The target is an EthD domain-containing protein from a candidate division KSB1 bacterium.

Target sequence: MTQQTVASSIQPLHHLYIIRNPGAVARFLENHSAILSSTLIEARRKIESHFGSQSPVILEVMRDPELHDFATLFVYGKTSLSPDEAGKRLRQFDREWFLKQSHAVLELLNFDVEYE

Starting nanobody, numbered sequentially along the chain: QVQLQESGGGLVQAGGSLRLSCAKSGRTDITLAMGWFRQAPGKEREFVAAIRWALGKTNYADSVKGRFTILRDKGMNTAYLQMNSLEPEDTAVYYCAALVLFRSSGPYEYFWGQGTQVTVSS

Here is the predicted structure of the unmutated complex.
């Protein structure tokens, strides 16, 4: 495998997500692709059904400052909704889809909003 | 609230072994990882070991690799730290930590135990 493989692992996601620090995201996905590849495609559709299709959605790796080497891929939906309405939609998203994912997915992937 | 109860600390001779336990209780939540930290007198708290709860991946500080093993029992909601070949330099208060999925006000949250003393005599 070459360094070209790292860039290739995130190419399909550029159409779905704004990717912050793409090198870190590519490395994360390379290590977890069996678990996360199809989940991120499905997640984009679920975010659209709960938050609408026009808001940008961001990927970012968050490294845990205490638990060395442990990291989580965060998915942020940008929103102009109020905190109360965004929270309601996020809870629906959790109940209907996210919290039904495997525990492996729940250890690697998380969701939140960013306010515009 | 999530609570962590550590046990298993004590006094042991150099070269000996101890096993620490940390039982997690309280409100139902999804455990993402559990781990151990330690703080010796006059030093900053340092990472010792951690385990991903479902995935089982472990991570260790270099100073304990090969001597310490972190284990989990998902049914008992308990993490263990098996400490072998103990040396006086391992003397510290050992703290359990849990990382949980907690979606009420943030992406996740840490909870910490009260600590258990491990003393290794020469």
């Amino acid at each position: 495998m070459t360094q070209q493989t790292v860039a290739s692992s995130i190419q399909p996601l550029h159409h779905l997500y704004i990717i912050r620090n793409p090198g870190a995201v590519a490395r994360f996905l390379e290590n977890h692709s069996a678990i996360l590849s199809s989940t991120l495609i499905e997640a984009r559709r679920k975010i659209e059904s709960h938050f609408g299709s026009q808001s940008p959605v961001i990927l970012e790796v968050m490294r845990d400052p205490e638990l060395h080497d442990f990291a989580t891929l965060f998915v942020y939906g940008k929103t102009s909704l109020s905190p109360d309405e965004a929270g309601k939609r996020l809870r629906q998203f959790d109940r209907e889809w996210f919290l039904k994912q495997s525990h492996a997915v729940l250890e690697l992937l998380n969701f939140d909003v960013e306010y515009e | 609230q999530v609570q962590l109860q550590e046990s298993g600390g004590g006094l042991v001779q150099a070269g000996g072994s101890l096993r620490l336990s940390c039982a997690k209780s309280g409100r139902t939540d999804i455990t993402l990882a559990m781990g151990w930290f330690r703080q010796a007198p006059g030093k900053e708290r340092e990472f010792v070991a951690a385990i991903r709860w479902a995935l089982g991946k472990t991570n260790y500080a270099d100073s304990v690799k090969g001597r310490f093993t972190i284990l989990r029992d998902k049914g008992m909601n308990t993490a263990y730290l098996q400490m072998n070949s103990l040396e006086p330099e391992d003397t510290a208060v050992y703290y359990c930590a849990a990382l949980v999925l907690f979606r009420s006000s943030g992406p996740y949250e840490y909870f910490w135990g009260q600590g258990t003393q491990v003393t290794v005599s020469s």

All structures and effects described here come from computation, and none has been measured in the lab.

## Round 1: binder Arg103

With asparagine in place of Arg103, the nanobody is predicted to bind far more weakly. This CDR3 arginine forms a salt bridge with target Asp94, hydrogen-bonds to Asn110 and the Phe111 backbone, and lies against Leu90, Phe98 and Phe111. The variant cannot be placed reliably, but a short, neutral amide probably lacks both the reach and the charge for this site. The starting design remains the template.

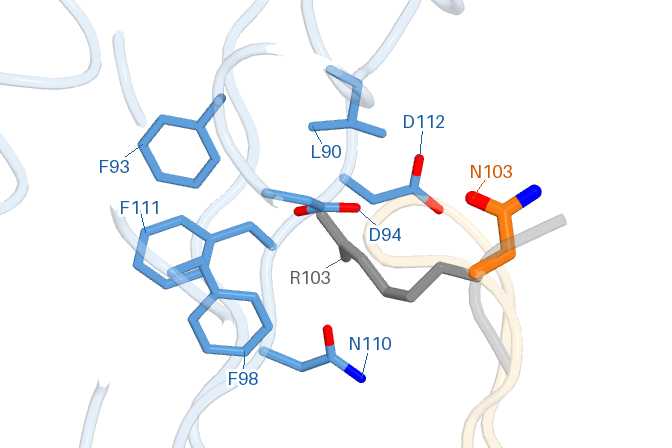
Asparagine in place of Arg103, overlaid on the template's pose near target Asp94, Asn110 and Phe111, with the old side chain gray, the new one orange and target residues blue. In every panel, a dashed line is a polar contact in that particular model; the text counts only contacts that most of the models share.

## Round 2: binder Tyr110

Asparagine in place of Tyr110 is computed to be strongly unfavorable. The CDR3 tyrosine hydrogen-bonds to target Asp64 and covers the loop residues Asp64, Glu66 and Leu67. Asparagine touches only Glu66, and binder Phe47 also loses Leu67. The loop seems to need the ring's broad surface and far-reaching hydroxyl, so tyrosine stays.

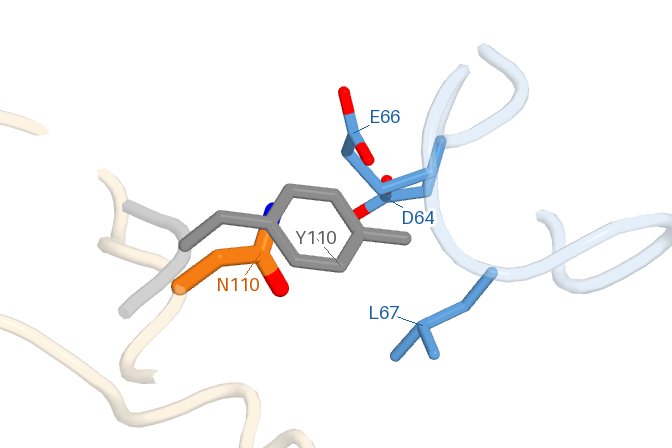
Asparagine in place of Tyr110, beside target Asp64, Glu66 and Leu67.

## Round 3: binder Arg52

Histidine in place of Arg52 is predicted to impair binding severely. From CDR2, the arginine rests against target Phe70 and Glu107 and hydrogen-bonds to the backbones of Ala71 and Glu107. No dependable pose emerges with histidine, which is presumably too short to bridge those separate stretches of the target.

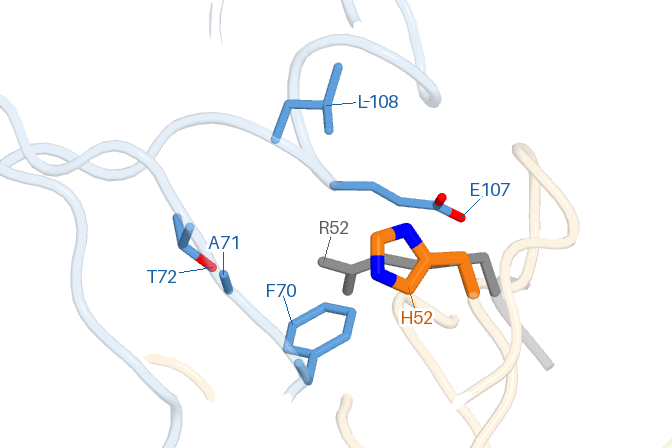
Histidine in place of Arg52, near target Phe70, Ala71 and Glu107.

## Round 4: binder Leu55 and Arg103

Methionine in place of Leu55, together with lysine in place of Arg103, is predicted to bind much worse. In the template, Leu55 of CDR2 fits against the target's helical Ala104, Glu107 and Leu108. Methionine is greasy but unbranched, while lysine keeps arginine's charge without its fan of hydrogen-bond donors. The pose is uncertain, and either edit could be responsible.

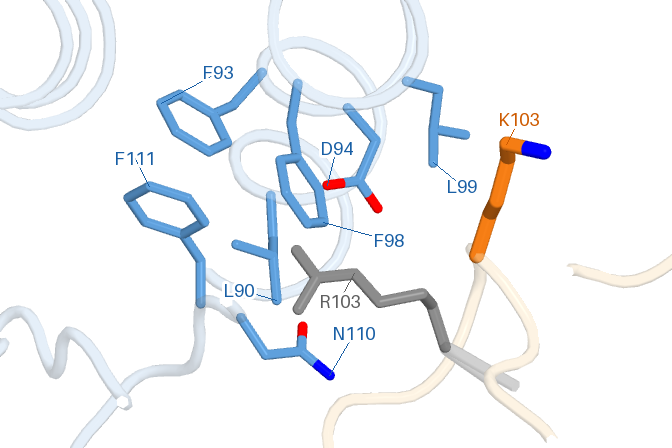
Lysine in place of Arg103, overlaid on the template's pose near target Asp94, Asn110 and Phe111.

## Round 5: binder Leu32

Putting tyrosine in place of Leu32 is computed to be highly unfavorable. This CDR1 leucine leans on target Glu107. A rigid ring with a polar tip may be hard to accommodate there, but with no trustworthy pose for the variant, the contacts cannot show why.

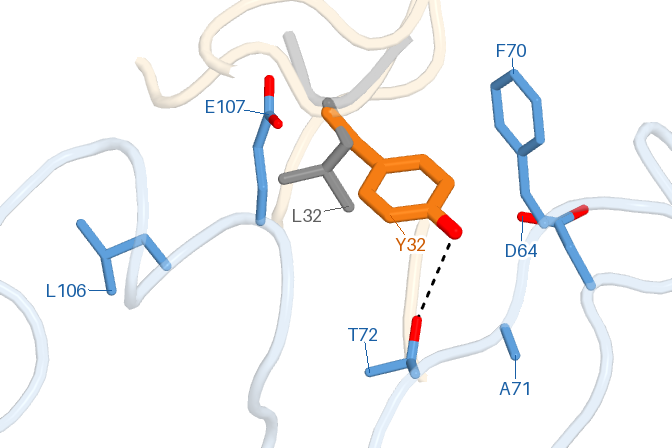
Tyrosine in place of Leu32, with target Phe70, Leu106 and Glu107.

## Round 6: binder Arg103

Leucine in place of Arg103 is predicted to bind more weakly. It only grazes target Leu99, and the arginine's salt bridge and hydrogen bonds are gone. Binder Pro107 loses target Phe74 and Asn110, and binder Phe47 loses Leu67, although Tyr108 of CDR3 gains a hydrogen bond to the target's Leu109 backbone. Hydrophobic character alone appears insufficient here.

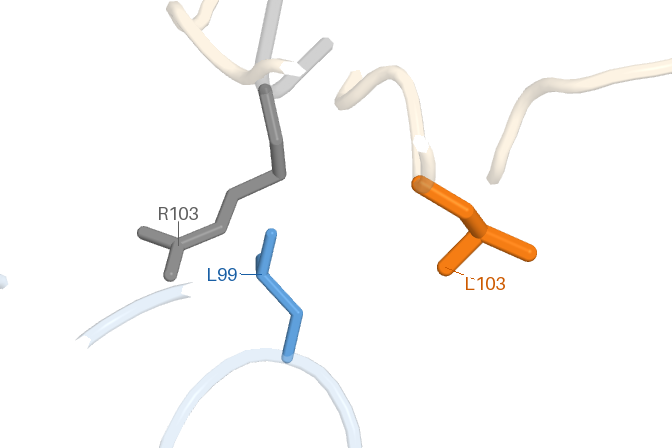
Leucine in place of Arg103 near target Leu99, with the old binder overlaid on the new pose.

## Round 7: binder Leu55

With phenylalanine in place of Leu55, predicted binding is far worse, and no convincing pose is found. Leucine nestles against target Ala104, Glu107 and Leu108 while its backbone hydrogen-bonds to Glu107. A larger, flat side chain may not fit without pulling that backbone away.

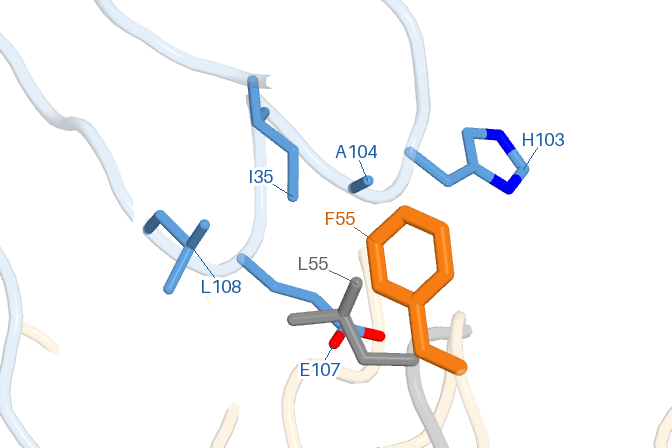
Phenylalanine in place of Leu55, overlaid on the template's pose beside target Ala104, Glu107 and Leu108.

## Round 8: binder Ala33 and Leu101

Tyrosine in place of Ala33 and aspartate in place of Leu101 are together predicted to impair binding greatly. Ala33 in CDR1 touches target Phe70, and Leu101 in CDR3 touches target Leu106. One edit adds bulk and the other brings charge to a hydrophobic contact. Both are plausible problems, and the pose is too uncertain to separate them.

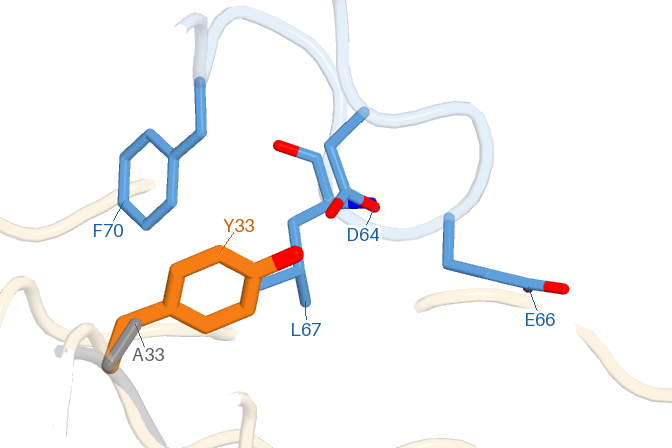
Tyrosine in place of Ala33, overlaid on the template's pose near target Leu67 and Phe70.

## Round 9: binder Trp53

Leucine in place of Trp53 is predicted to bind more tightly. Both residues engage the target only through a backbone hydrogen bond to Glu107. The gains come elsewhere: binder Ile30 and Met76 now meet target His103, and binder Leu32 reaches Leu106. Removing the bulky indole from CDR2 may let its neighbors settle against the helix. This variant becomes the template.

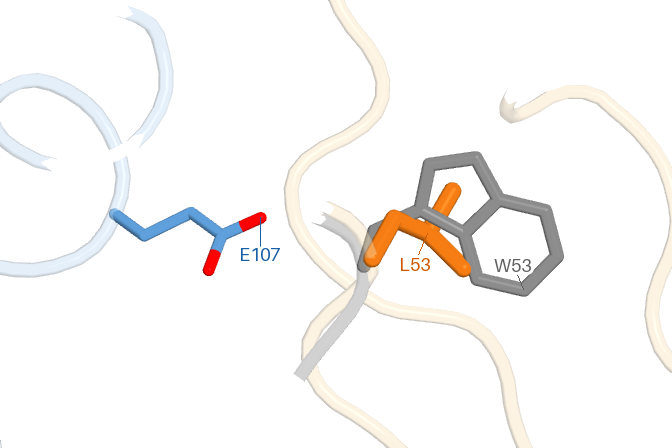
Leucine in place of Trp53, next to target Glu107.

## Round 10: binder Leu55 and Arg103

Combining methionine in place of Leu55 with leucine in place of Arg103 is computed to be very unfavorable, and leaves the pose unresolved. Leucine cannot reproduce the arginine's bonds to target Asp94 and Asn110. It cost less alone in round 6, which hints that methionine fits poorly against target Ala104 and Leu108, though the template has since changed.

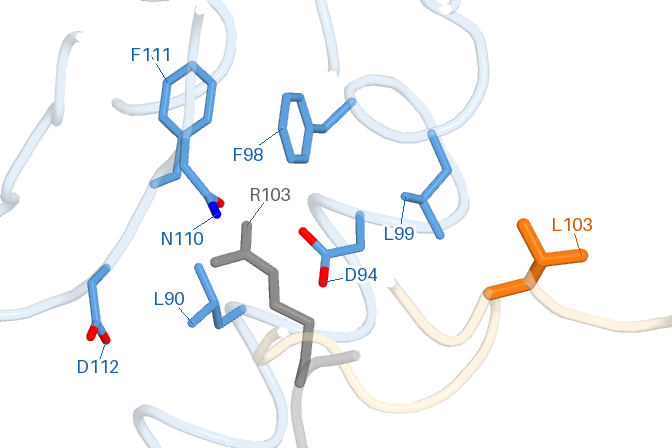
Leucine in place of Arg103, overlaid on the template's pose near target Asp94, Phe98 and Asn110.

## Round 11: binder Leu32 and Tyr108

Asparagine in place of both Leu32 and Tyr108 is predicted to bind far more weakly. In the template, Leu32 contacts target Leu106 and Glu107, while Tyr108 hydrogen-bonds to target Thr72 and rests on Phe74. Small amides probably offer too little reach or nonpolar surface, but the variant has no reliable pose and neither edit is isolated.

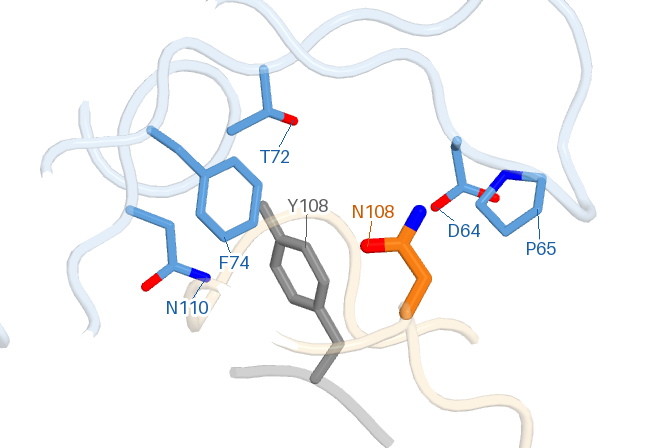
Asparagine in place of Tyr108, overlaid on the template's pose near target Thr72 and Phe74.

## Round 12: binder Tyr108

Lysine in place of Tyr108 leaves predicted binding about the same. It gives up the tyrosine's hold on target Thr72 and Phe74 and merely brushes Thr72 and Asn110. Binder Tyr110 gains contact with target Leu67, while binder Met76 loses His103 and Arg103 loses some packing against Leu90 and Asp94. The aromatic ring seems dispensable, but the template is unchanged.

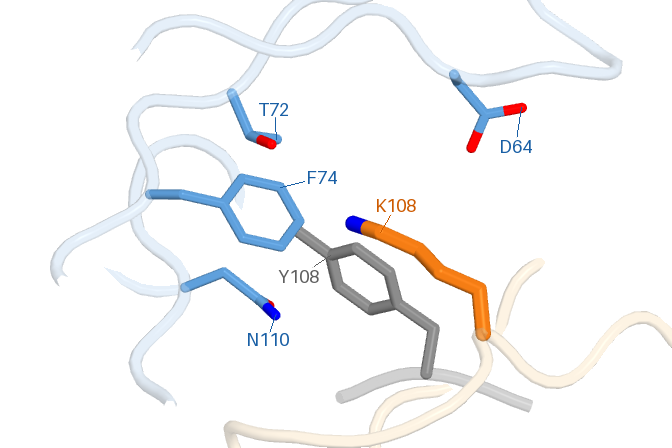
Lysine in place of Tyr108, with target Thr72, Phe74 and Asn110.

## Round 13: binder Ala50 and Leu99

The nanobody is predicted to bind worse with lysine in place of Ala50 and glutamine in place of Leu99. The CDR2 lysine keeps alanine's contacts with target Leu67 and Phe70 and adds a salt bridge to Asp64. The CDR3 glutamine, however, loses leucine's contact with Leu67. Binder Phe37 and Arg45 also let go of target Glu66, and Asn59 loses its hydrogen bond to the His68 backbone. The new salt bridge apparently cannot offset these losses.

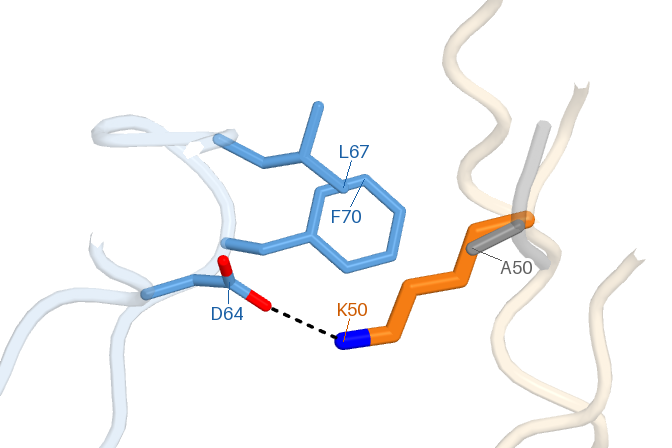
Lysine in place of Ala50, beside target Asp64, Leu67 and Phe70.

## Round 14: binder Arg52 and Arg103

Lysine in place of Arg52, paired with tyrosine in place of Arg103, is predicted to impair binding heavily. The complex cannot be modelled with confidence. Lysine may fail to span the backbones of target Ala71 and Glu107, and tyrosine cannot form a salt bridge with Asp94. Their separate contributions are unknown.

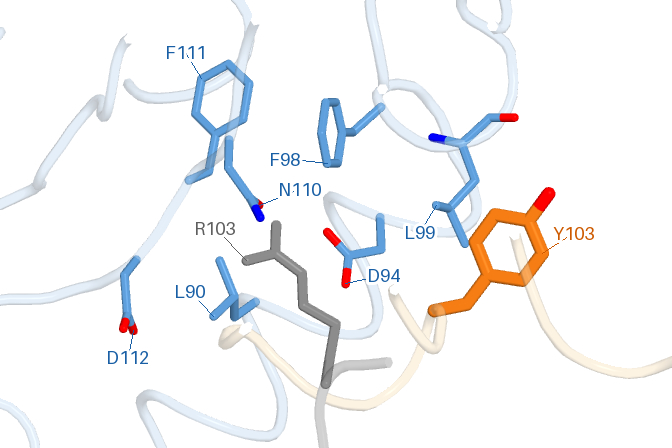
Tyrosine in place of Arg103, overlaid on the template's pose near target Asp94, Phe98 and Phe111.

## Round 15: binder Ala33

Phenylalanine in place of Ala33 is computed to be strongly unfavorable. The ring keeps target Phe70 and adds Leu67, but binder Leu99 loses Leu67 and binder Arg103 loses its packing against Phe111. The added bulk seems to displace CDR3, which would also fit the result with tyrosine in round 8.

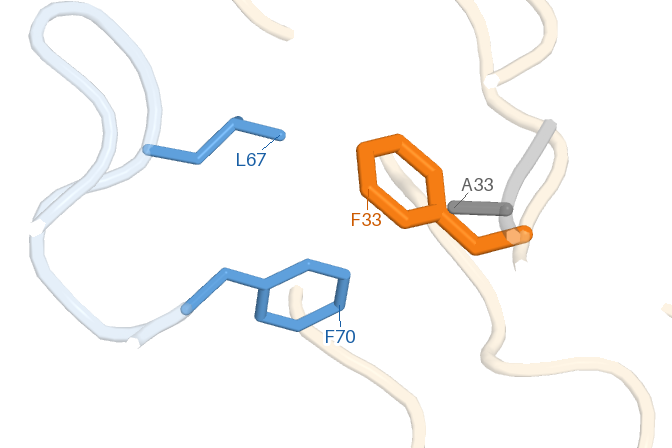
Phenylalanine in place of Ala33, against target Leu67 and Phe70.

## Round 16: binder Arg103

Methionine in place of Arg103 is predicted to bind more weakly. It settles against target Leu99, abandoning the arginine's network around Asp94, Asn110 and Phe111. Binder Tyr110 gains Leu67, but Pro107 loses target Phe74 and Asn110, and Arg45 loses its salt bridge to Glu66. A long, flexible chain seems inadequate without the guanidinium tip.

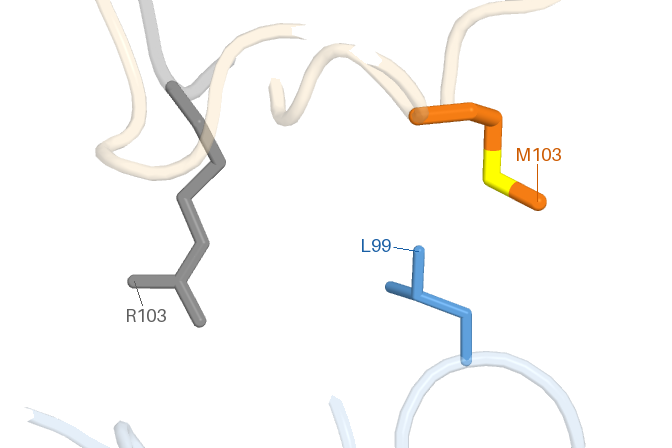
Methionine in place of Arg103 near target Leu99, with the old binder overlaid on the new pose.

## Round 17: binder Ala54 and Arg103

With isoleucine in place of Ala54 and leucine in place of Arg103, predicted binding is much worse and the pose is in doubt. Ala54 of CDR2 sits against target His103 and Glu107, hydrogen-bonding to the latter through its backbone. A branched side chain may crowd this approach, adding to the loss of the arginine's polar contacts.

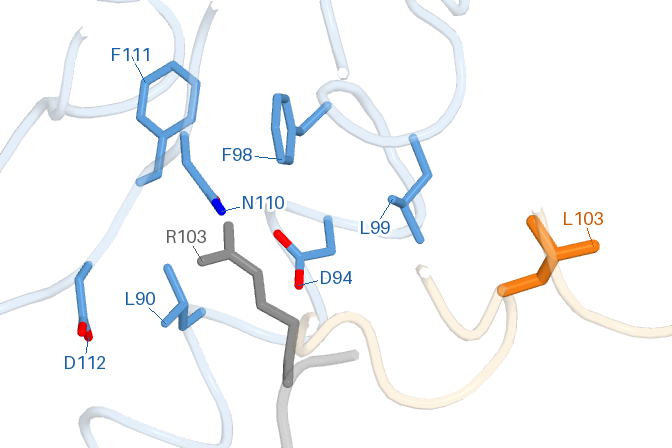
Leucine in place of Arg103, overlaid on the template's pose near target Asp94, Asn110 and Phe111.

## Round 18: binder Lys57 and Tyr108

Aspartate in place of Lys57, together with lysine in place of Tyr108, is predicted to improve binding. Lys108 trades the tyrosine's contacts with target Thr72 and Phe74 for hydrogen bonds to Asn110 and the backbones of Leu106 and Leu109, a good use of an amino group on a long chain. Binder Tyr110 gains target Leu67, while Ala33 loses Phe70, Met76 loses His103, and Arg52 loses its bond to the Glu107 backbone.

Lys108 alone made little difference in round 12, so Asp57 appears to matter, by itself or in combination. The contacts do not explain how, since this CDR2 residue touches target Phe70 just as lysine did. Both edits enter the template.

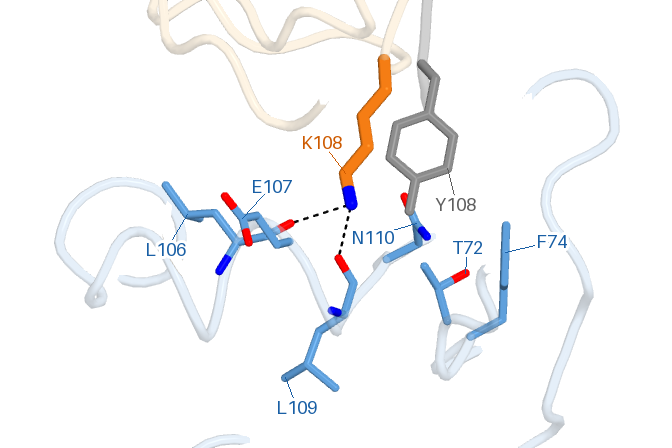
Lysine in place of Tyr108, with target Leu106, Leu109 and Asn110.

## Round 19: binder Leu32 and Ala54

Phenylalanine in place of Leu32 plus serine in place of Ala54 is computed to be unfavorable. Phe32 retains target Leu106 and Glu107, and Ser54 keeps His103 and the backbone bond to Glu107 but loses Ala104. In CDR3, Leu101 loses target Leu99, and Lys108 loses its hydrogen bonds to Leu109 and Asn110. Either edit may have nudged that loop, and neither is kept.

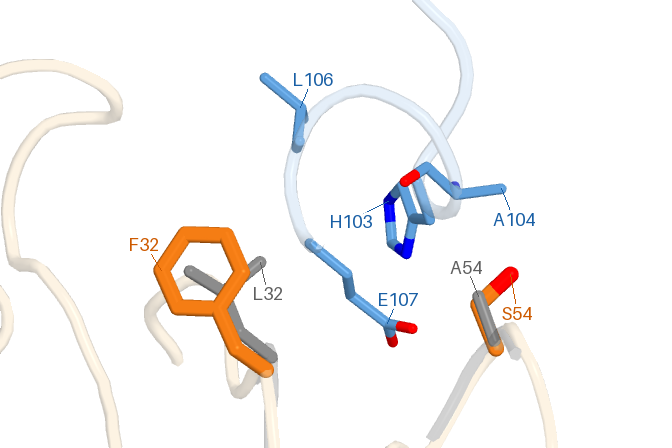
Phenylalanine in place of Leu32 and serine in place of Ala54, beside target His103, Ala104, Leu106 and Glu107.

## What this target wants

The best design is the round 18 template, with leucine in place of Trp53, aspartate in place of Lys57 and lysine in place of Tyr108. It is predicted to bind better than the starting nanobody, with moderate confidence in the modelled interface.

Final sequence: QVQLQESGGGLVQAGGSLRLSCAKSGRTDITLAMGWFRQAPGKEREFVAAIRLALGDTNYADSVKGRFTILRDKGMNTAYLQMNSLEPEDTAVYYCAALVLFRSSGPKEYFWGQGTQVTVSS

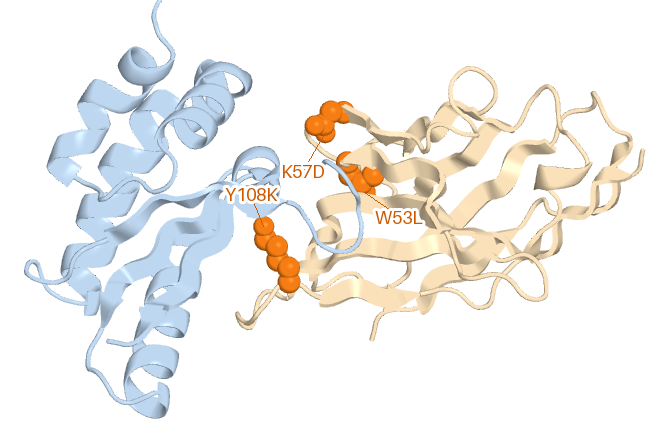
The final complex, with the target pale blue, the binder pale orange and the side chains that differ from the start as orange spheres.

Against the target's helical stretch from His103 to Leu108, the predictions favor compact, nonpolar binder residues: leucine at 32, 53 and 55, and alanine at 54. These let the CDR2 backbone hydrogen-bond to Glu107. On the target's Asp64 to Phe70 loop, they favor keeping tyrosine at binder position 110 and a small residue at 33, with Arg52 reaching across to the Ala71 backbone.

In CDR3, they favor lysine at 108, reaching target Asn110 and the nearby backbone, when paired with Asp57. They also favor arginine at 103, since every variant replacing it fares worse. Its contacts around target Asp94 are absent from the final model, however, where binder Ser105 meets Arg91 and Asp94, so its role there is less certain.

The predictions argue against aromatic bulk at binder positions 32, 33 and 55, and against shortening Arg52, Arg103 or Tyr110. They also discourage adding a local contact at the expense of those the neighboring residues already make.